# Side-chain swaps in a nanobody against a transthyretin-like protein

The target is a transthyretin-like family-containing protein from Strongyloididae.

Target sequence: MFFHLSKIIFLSISFTLTYCCSATSSKNVYSTGVKGIVTCNGTPAKNVKVQIYDKNAIGKDTEISYGFSDEKGRFGIRGNEKVVIGNFNPYYAITHNCNNDNQICKRKFTNEINKKYIEKNTRSYDVYDAGVIELAPKRSNELRDCSV

Starting nanobody, numbered sequentially along the chain: QVQLVESGGGLVQTGGSLRLSCAASGRTFSIGDIGWFRQAPGKEREFVSSIDLSGGITFYANSVKGRFTISRDNAKNTVYLQMNSLKAEDTAVYYCAATRKGQGQFLYPTWYAYWGQGTQVTVSS

Predicted starting complex, target first:
């Protein structure tokens, strides 16, 4: 009797799971986090969007967390997701306007979160430190995000 | 429209224990995380611990890991911080704070929308 809304996999349910079906909030919960400082041409960049996603094999990736950098360019976000079937494959995305002439579309790139910063059924975890992220250079995986 | 009230602060000897409470009222369904921050004189407010109210997932600053335990009682809309093995450097005003549901920022004070008034913890030798 295992379901996850973002990962639709039909699983046969064993009748011997009654004690396994007790409601614990941490069972099959994965968590991760990322922190860093964003700069644009060396200056702290505020209101830069950072998201954590879980990459899905089928369908849209699941957003599990979002946040925005502060006046000092700092961000520190965490997210969790109950994943009964399948894998937890987190990555973070940064969406920003540094050196961006386009009034509609923003610059966006993604990076993996090191697997060492993924916890299953965690009571506590470390946050991945992405360091200082200068936004000015074009990254090879950069995308145009035209969501309005 | 969320109010937070801390209690349980006081004077305690080094090595002692203290339990702080954070009672939430108002639109508590809109809370994402409840966190504890502390501020010693002349220092910036620093993160201590947090708990996500829906999932019960906890996080601790390295300086308190293994000594402090955060827990929740959702029926009472209350979060507790059990502080054991207290040290002089734990002396501070302790603040309870809450984020809005849906956003994931937890590490810095700027992302907490609601704040209590603080409770003094003093650890003496």

All structures and binding changes are computed, not measured, and reflect how a prediction rates each variant's interface.

## Trial 1: G104Y

G104Y replaces a CDR3 glycine whose backbone hydrogen-bonds to the backbones of target Tyr66 and Arg78. Under this swap, predicted affinity moves upward, and the variant becomes the template, the running best on which later swaps are made. Tyr104 keeps the Arg78 bond, loses the other, and packs against target Ser65 and Tyr66. The ring probably covers surface that glycine leaves bare.

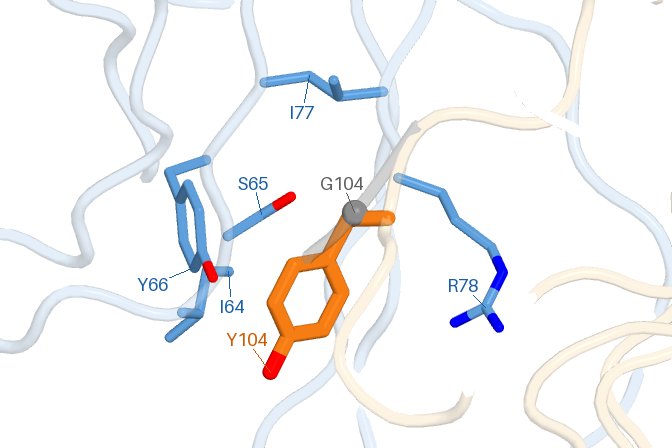
G104Y beside target Ser65, Tyr66 and Arg78, with the old side chain gray, the new one orange and target residues blue. Only one of the repeated predictions is pictured each time, with dashes for its possible hydrogen bonds; only those that persist from model to model count as bonds in the text.

## Trial 2: L107Q

L107Q alters a CDR3 leucine resting on target Lys35 and Gly76. The swap counts as a loser for predicted binding. Gln107 retains only Lys35, and binder Gln105 loses its hydrogen bond to the Gly76 backbone. A polar side chain seems less able to seat the loop here.

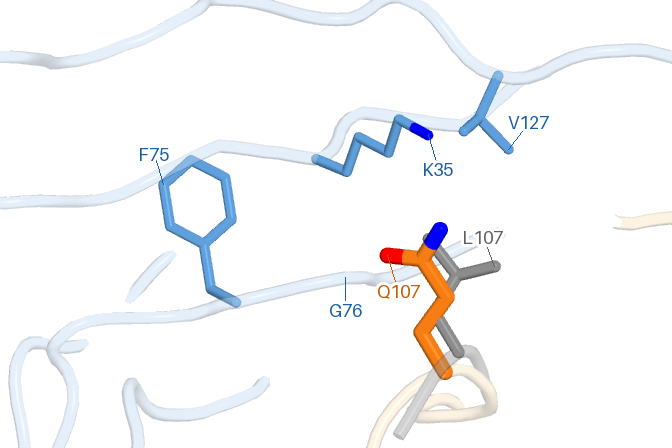
L107Q with target Lys35 and Gly76.

## Trial 3: W111Y

W111Y exchanges the CDR3 ring that lies against target Phe68 and Asp70. Modelled binding stays put. Tyr111 still touches Asp70 and hydrogen-bonds to the backbone of both residues, which may offset its smaller ring. The template keeps tryptophan.

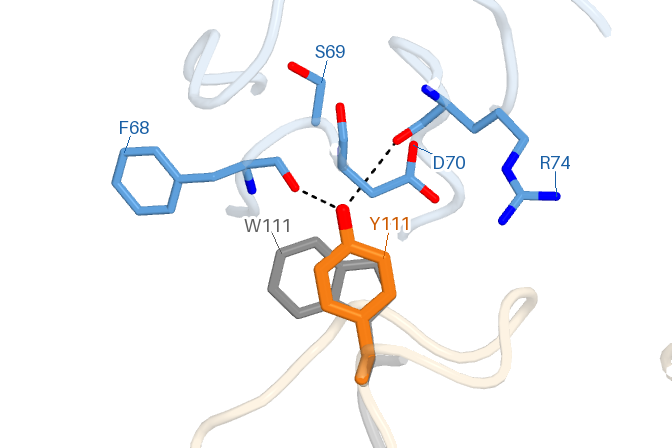
W111Y with target Phe68 and Asp70.

## Trial 4: Y108K

Y108K puts lysine in place of a CDR3 tyrosine that contacts target Arg74 and Phe75. Predicted affinity moves sharply downward. The complex cannot be modelled reliably, so new contacts are unknown. Losing the ring and placing a positive charge near Arg74 could both contribute.

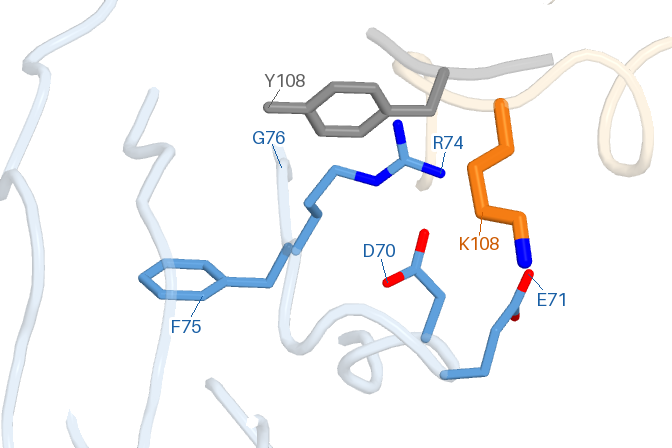
Y108K with target Arg74 and Phe75.

## Trial 5: Y108W

Y108W enlarges the same ring beside target Arg74 and Phe75. The swap rates as neutral for predicted binding and is not kept. Trp108 contacts Arg74 alone, suggesting that a flat aromatic face against this arginine is enough.

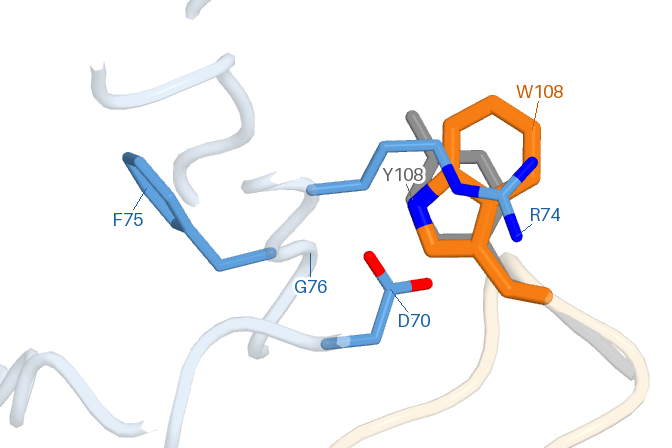
Y108W with target Arg74 and Phe75.

## Trial 6: W111L

W111L substitutes leucine for the tryptophan on target Phe68 and Asp70. With this swap, computed binding goes down. Leu111 makes no lasting contact, and binder Gln105 loses its hold on target Gly76 and Ile77. Since tyrosine is tolerated, the position probably needs an aromatic side chain's reach.

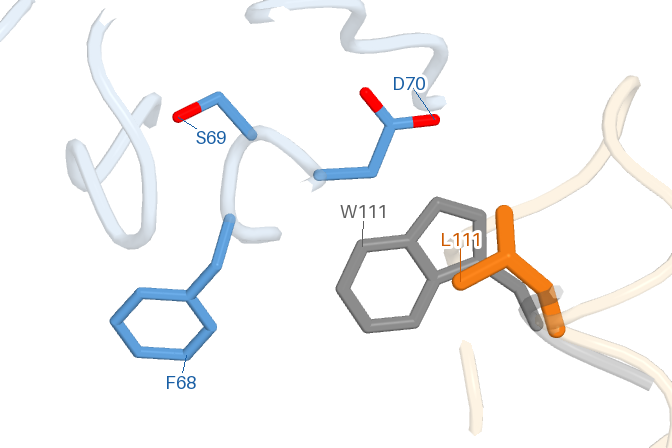
W111L with target Phe68 and Asp70.

## Trial 7: D52E

D52E lengthens a CDR2 acid that lies against target Arg78. Predicted affinity does not move, and the template stands. Glu52 adds a salt bridge to Arg78 and a hydrogen bond to target Asn80. The cost of stripping water from these polar groups may cancel their benefit.

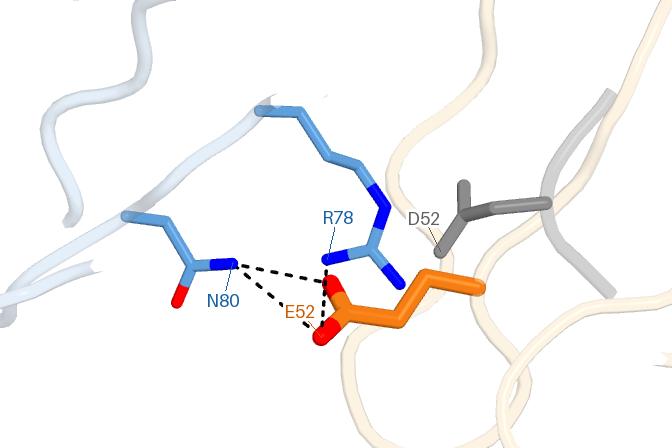
D52E with target Arg78 and Asn80.

## Trial 8: Y108D

Y108D trades the tyrosine on target Arg74 and Phe75 for a short acid. This is a heavy loser for predicted binding, and no dependable arrangement of the complex emerges. With both charges faring badly and tryptophan tolerated, the missing ring is the likeliest cause.

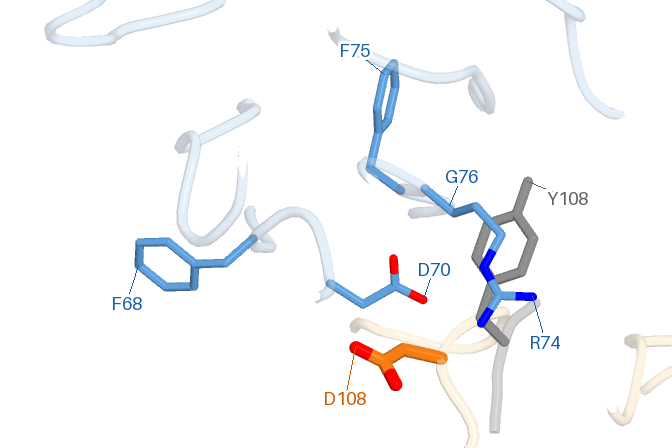
Y108D with target Arg74 and Phe75.

## Trial 9: G102N

G102N adds a side chain to a CDR3 glycine that only grazes target Tyr66. Modelled binding holds steady, and the swap is set aside. Asn102 is just as marginal a contact, so this position apparently contributes little.

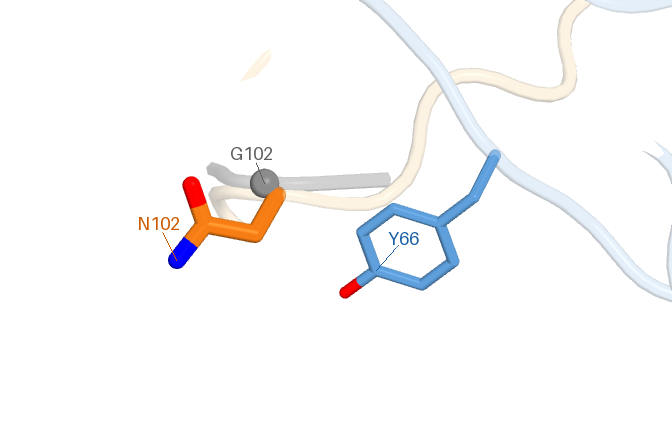
G102N with target Tyr66.

## Trial 10: L107A

L107A trims the leucine on target Lys35 and Gly76 to a methyl group. Predicted affinity moves downward. Ala107 merely brushes Gly76, and binder Gln105 again loses its bond to that residue. Together with L107Q, this suggests a need for both bulk and nonpolar character.

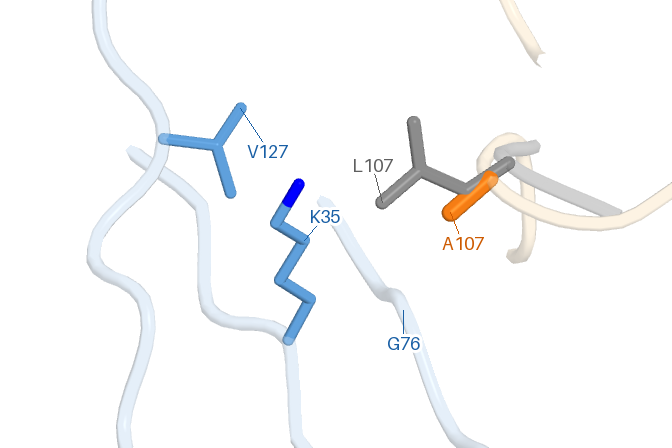
L107A with target Lys35 and Gly76.

## Trial 11: D52I

D52I makes the CDR2 residue against target Arg78 branched and nonpolar. The swap is a winner for predicted binding and joins the template. Ile52 still touches only Arg78, so the contacts do not explain the gain. Isoleucine may suit the arginine's hydrocarbon stem, while binder Asp33 already pairs with its charge.

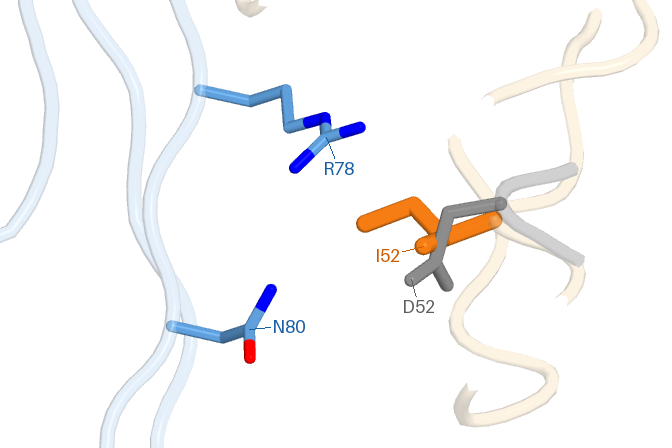
D52I with target Arg78 and Asn80.

## Trial 12: G55L

G55L places leucine at a CDR2 glycine with no consistent target contact. Computed binding goes up, and the swap is carried forward. Leu55 lies against target Val29 and Asn80, taking over the latter from binder Ile57. Binder Thr58, Gln105 and Phe106 also gain contacts with target Ser124, Phe75 and Tyr125, respectively. Added nonpolar coverage probably helps the surrounding interface settle.

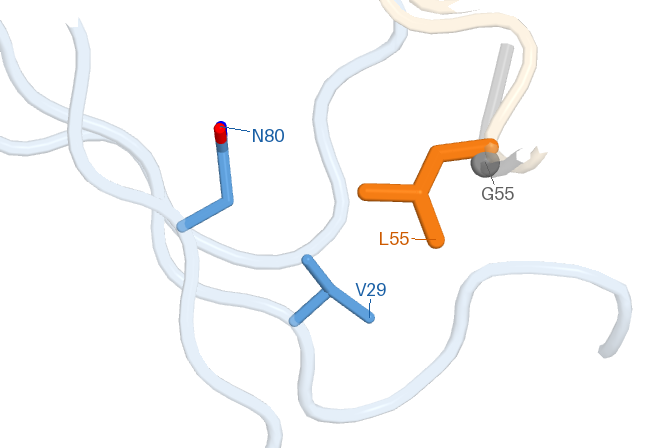
G55L with target Val29 and Asn80.

## Trial 13: I57P

I57P introduces proline where a CDR2 isoleucine meets target Val29 and Tyr125. Predicted affinity is essentially unchanged, so isoleucine stays. Pro57 keeps only Tyr125, while contacts elsewhere come and go, including a lost salt bridge from binder Glu44 to target Lys72. Binder Leu55 may cover Val29 well enough alone.

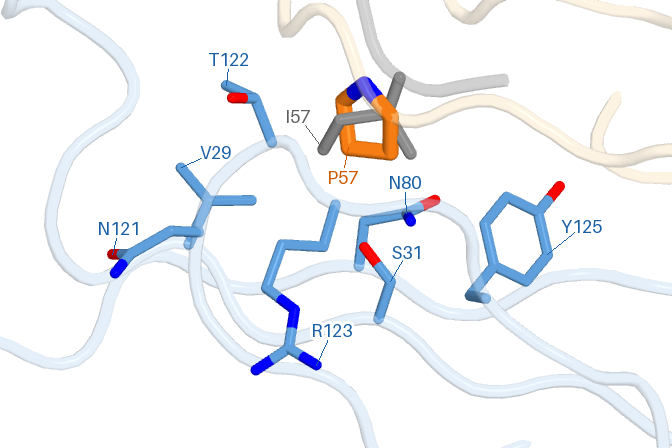
I57P with target Val29 and Tyr125.

## Trial 14: F59Y

F59Y adds a hydroxyl to the CDR2 ring spanning target Tyr125, Asp126 and Val127. The swap is neutral for predicted binding and is not adopted. Tyr59 touches the same residues, and its hydroxyl appears to find no partner on the target.

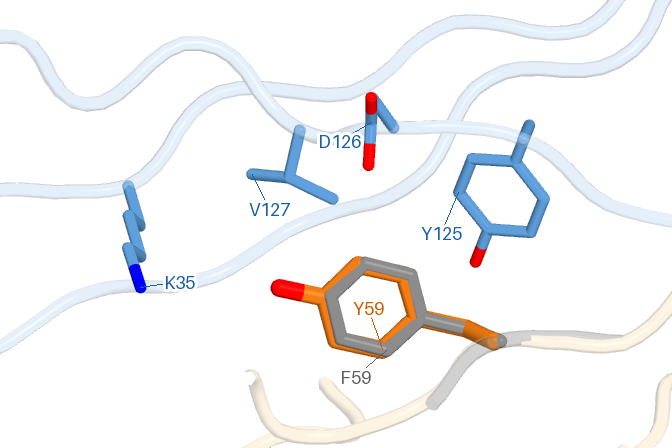
F59Y with target Tyr125, Asp126 and Val127.

## Trial 15: F59N

F59N replaces that ring on target Tyr125, Asp126 and Val127 with a small amide. Modelled binding stays put, and the template retains phenylalanine. Asn59 contacts only Tyr125 but hydrogen-bonds to its backbone, which may compensate for the lost packing.

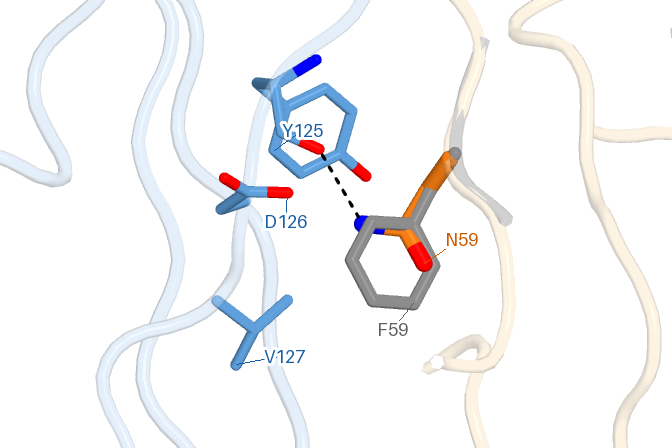
F59N with target Tyr125, Asp126 and Val127.

## Trial 16: I52E

I52E returns an acid to the CDR2 position against target Arg78. Predicted affinity falls steeply. Glu52 touches Arg78 without the salt bridge or Asn80 bond seen in trial 7, and binder Phe106 loses target Tyr125. Glutamate matched aspartate earlier, so both acids appear inferior to isoleucine. With Leu55 now nearby, an unpaired charge may be especially costly.

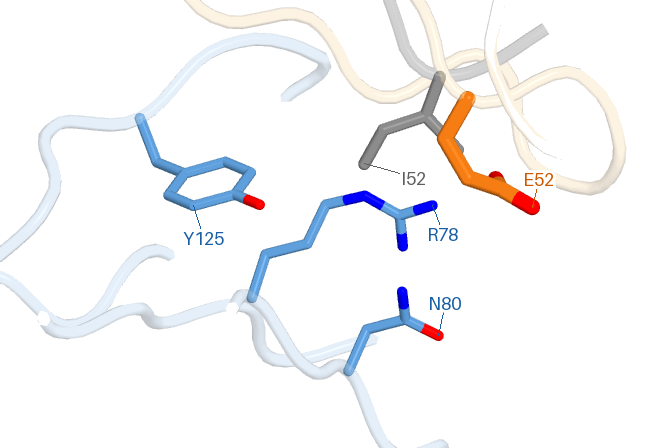
I52E with target Arg78, Asn80 and Tyr125.

## Trial 17: D33Q

D33Q neutralizes the CDR1 aspartate that forms a salt bridge with target Arg78. The swap is a major loser for predicted binding. Gln33 and binder Ser50 both hydrogen-bond to Arg78, but the contacts that binder Thr58, Gln105 and Phe106 gained in trial 12 disappear. Neutral partners seem a poor substitute for a countercharge.

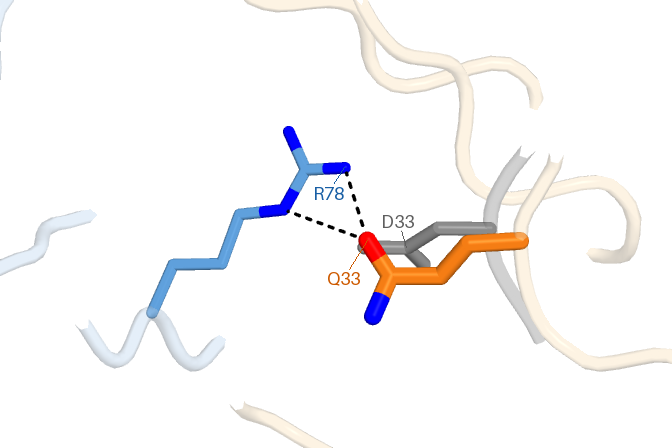
D33Q with target Arg78.

## Final design

The best design is G104Y + D52I + G55L. Its predicted binding is far better than that of the starting nanobody, and its interface is modelled with confidence.

Final sequence: QVQLVESGGGLVQTGGSLRLSCAASGRTFSIGDIGWFRQAPGKEREFVSSIILSLGITFYANSVKGRFTISRDNAKNTVYLQMNSLKAEDTAVYYCAATRKGQYQFLYPTWYAYWGQGTQVTVSS

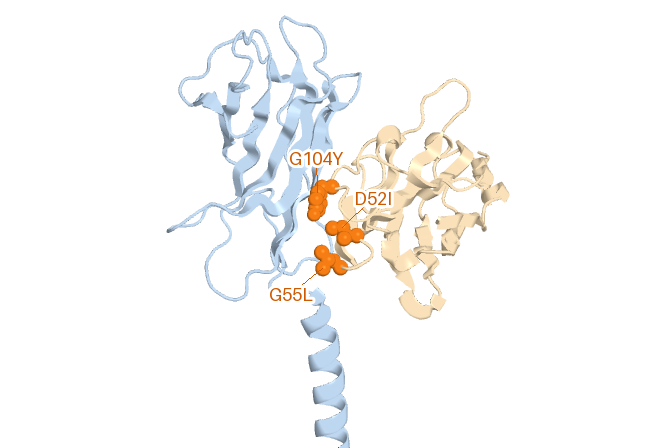
The final complex, with the target pale blue, the binder pale orange and side chains that differ from the start as orange spheres.

## What the target wants from a binder

The predictions favor a binder built around target Arg78, with binder Asp33 pairing its charge, Ile52 providing nonpolar contact and Tyr104 bonding to its backbone. They also favor replacing glycine with bulk where target surface is within reach: tyrosine at binder position 104 against target Ser65 and Tyr66, and leucine at 55 against target Val29 and Asn80.

In CDR3, binder Gln105 and Phe106, neither of them varied, hydrogen-bond to the backbone of target Gly76. Beside them, the predictions favor a bulky nonpolar residue at 107 and tyrosine or tryptophan at both 108, against target Arg74, and 111, against target Phe68 and Asp70. Binder positions 57, 59 and 102 tolerate the swaps tried, without predicted gain.

The changes to avoid, by these predictions, are neutralizing binder Asp33, placing an acid at 52, making 107 small or polar, and removing the ring at 108 or 111.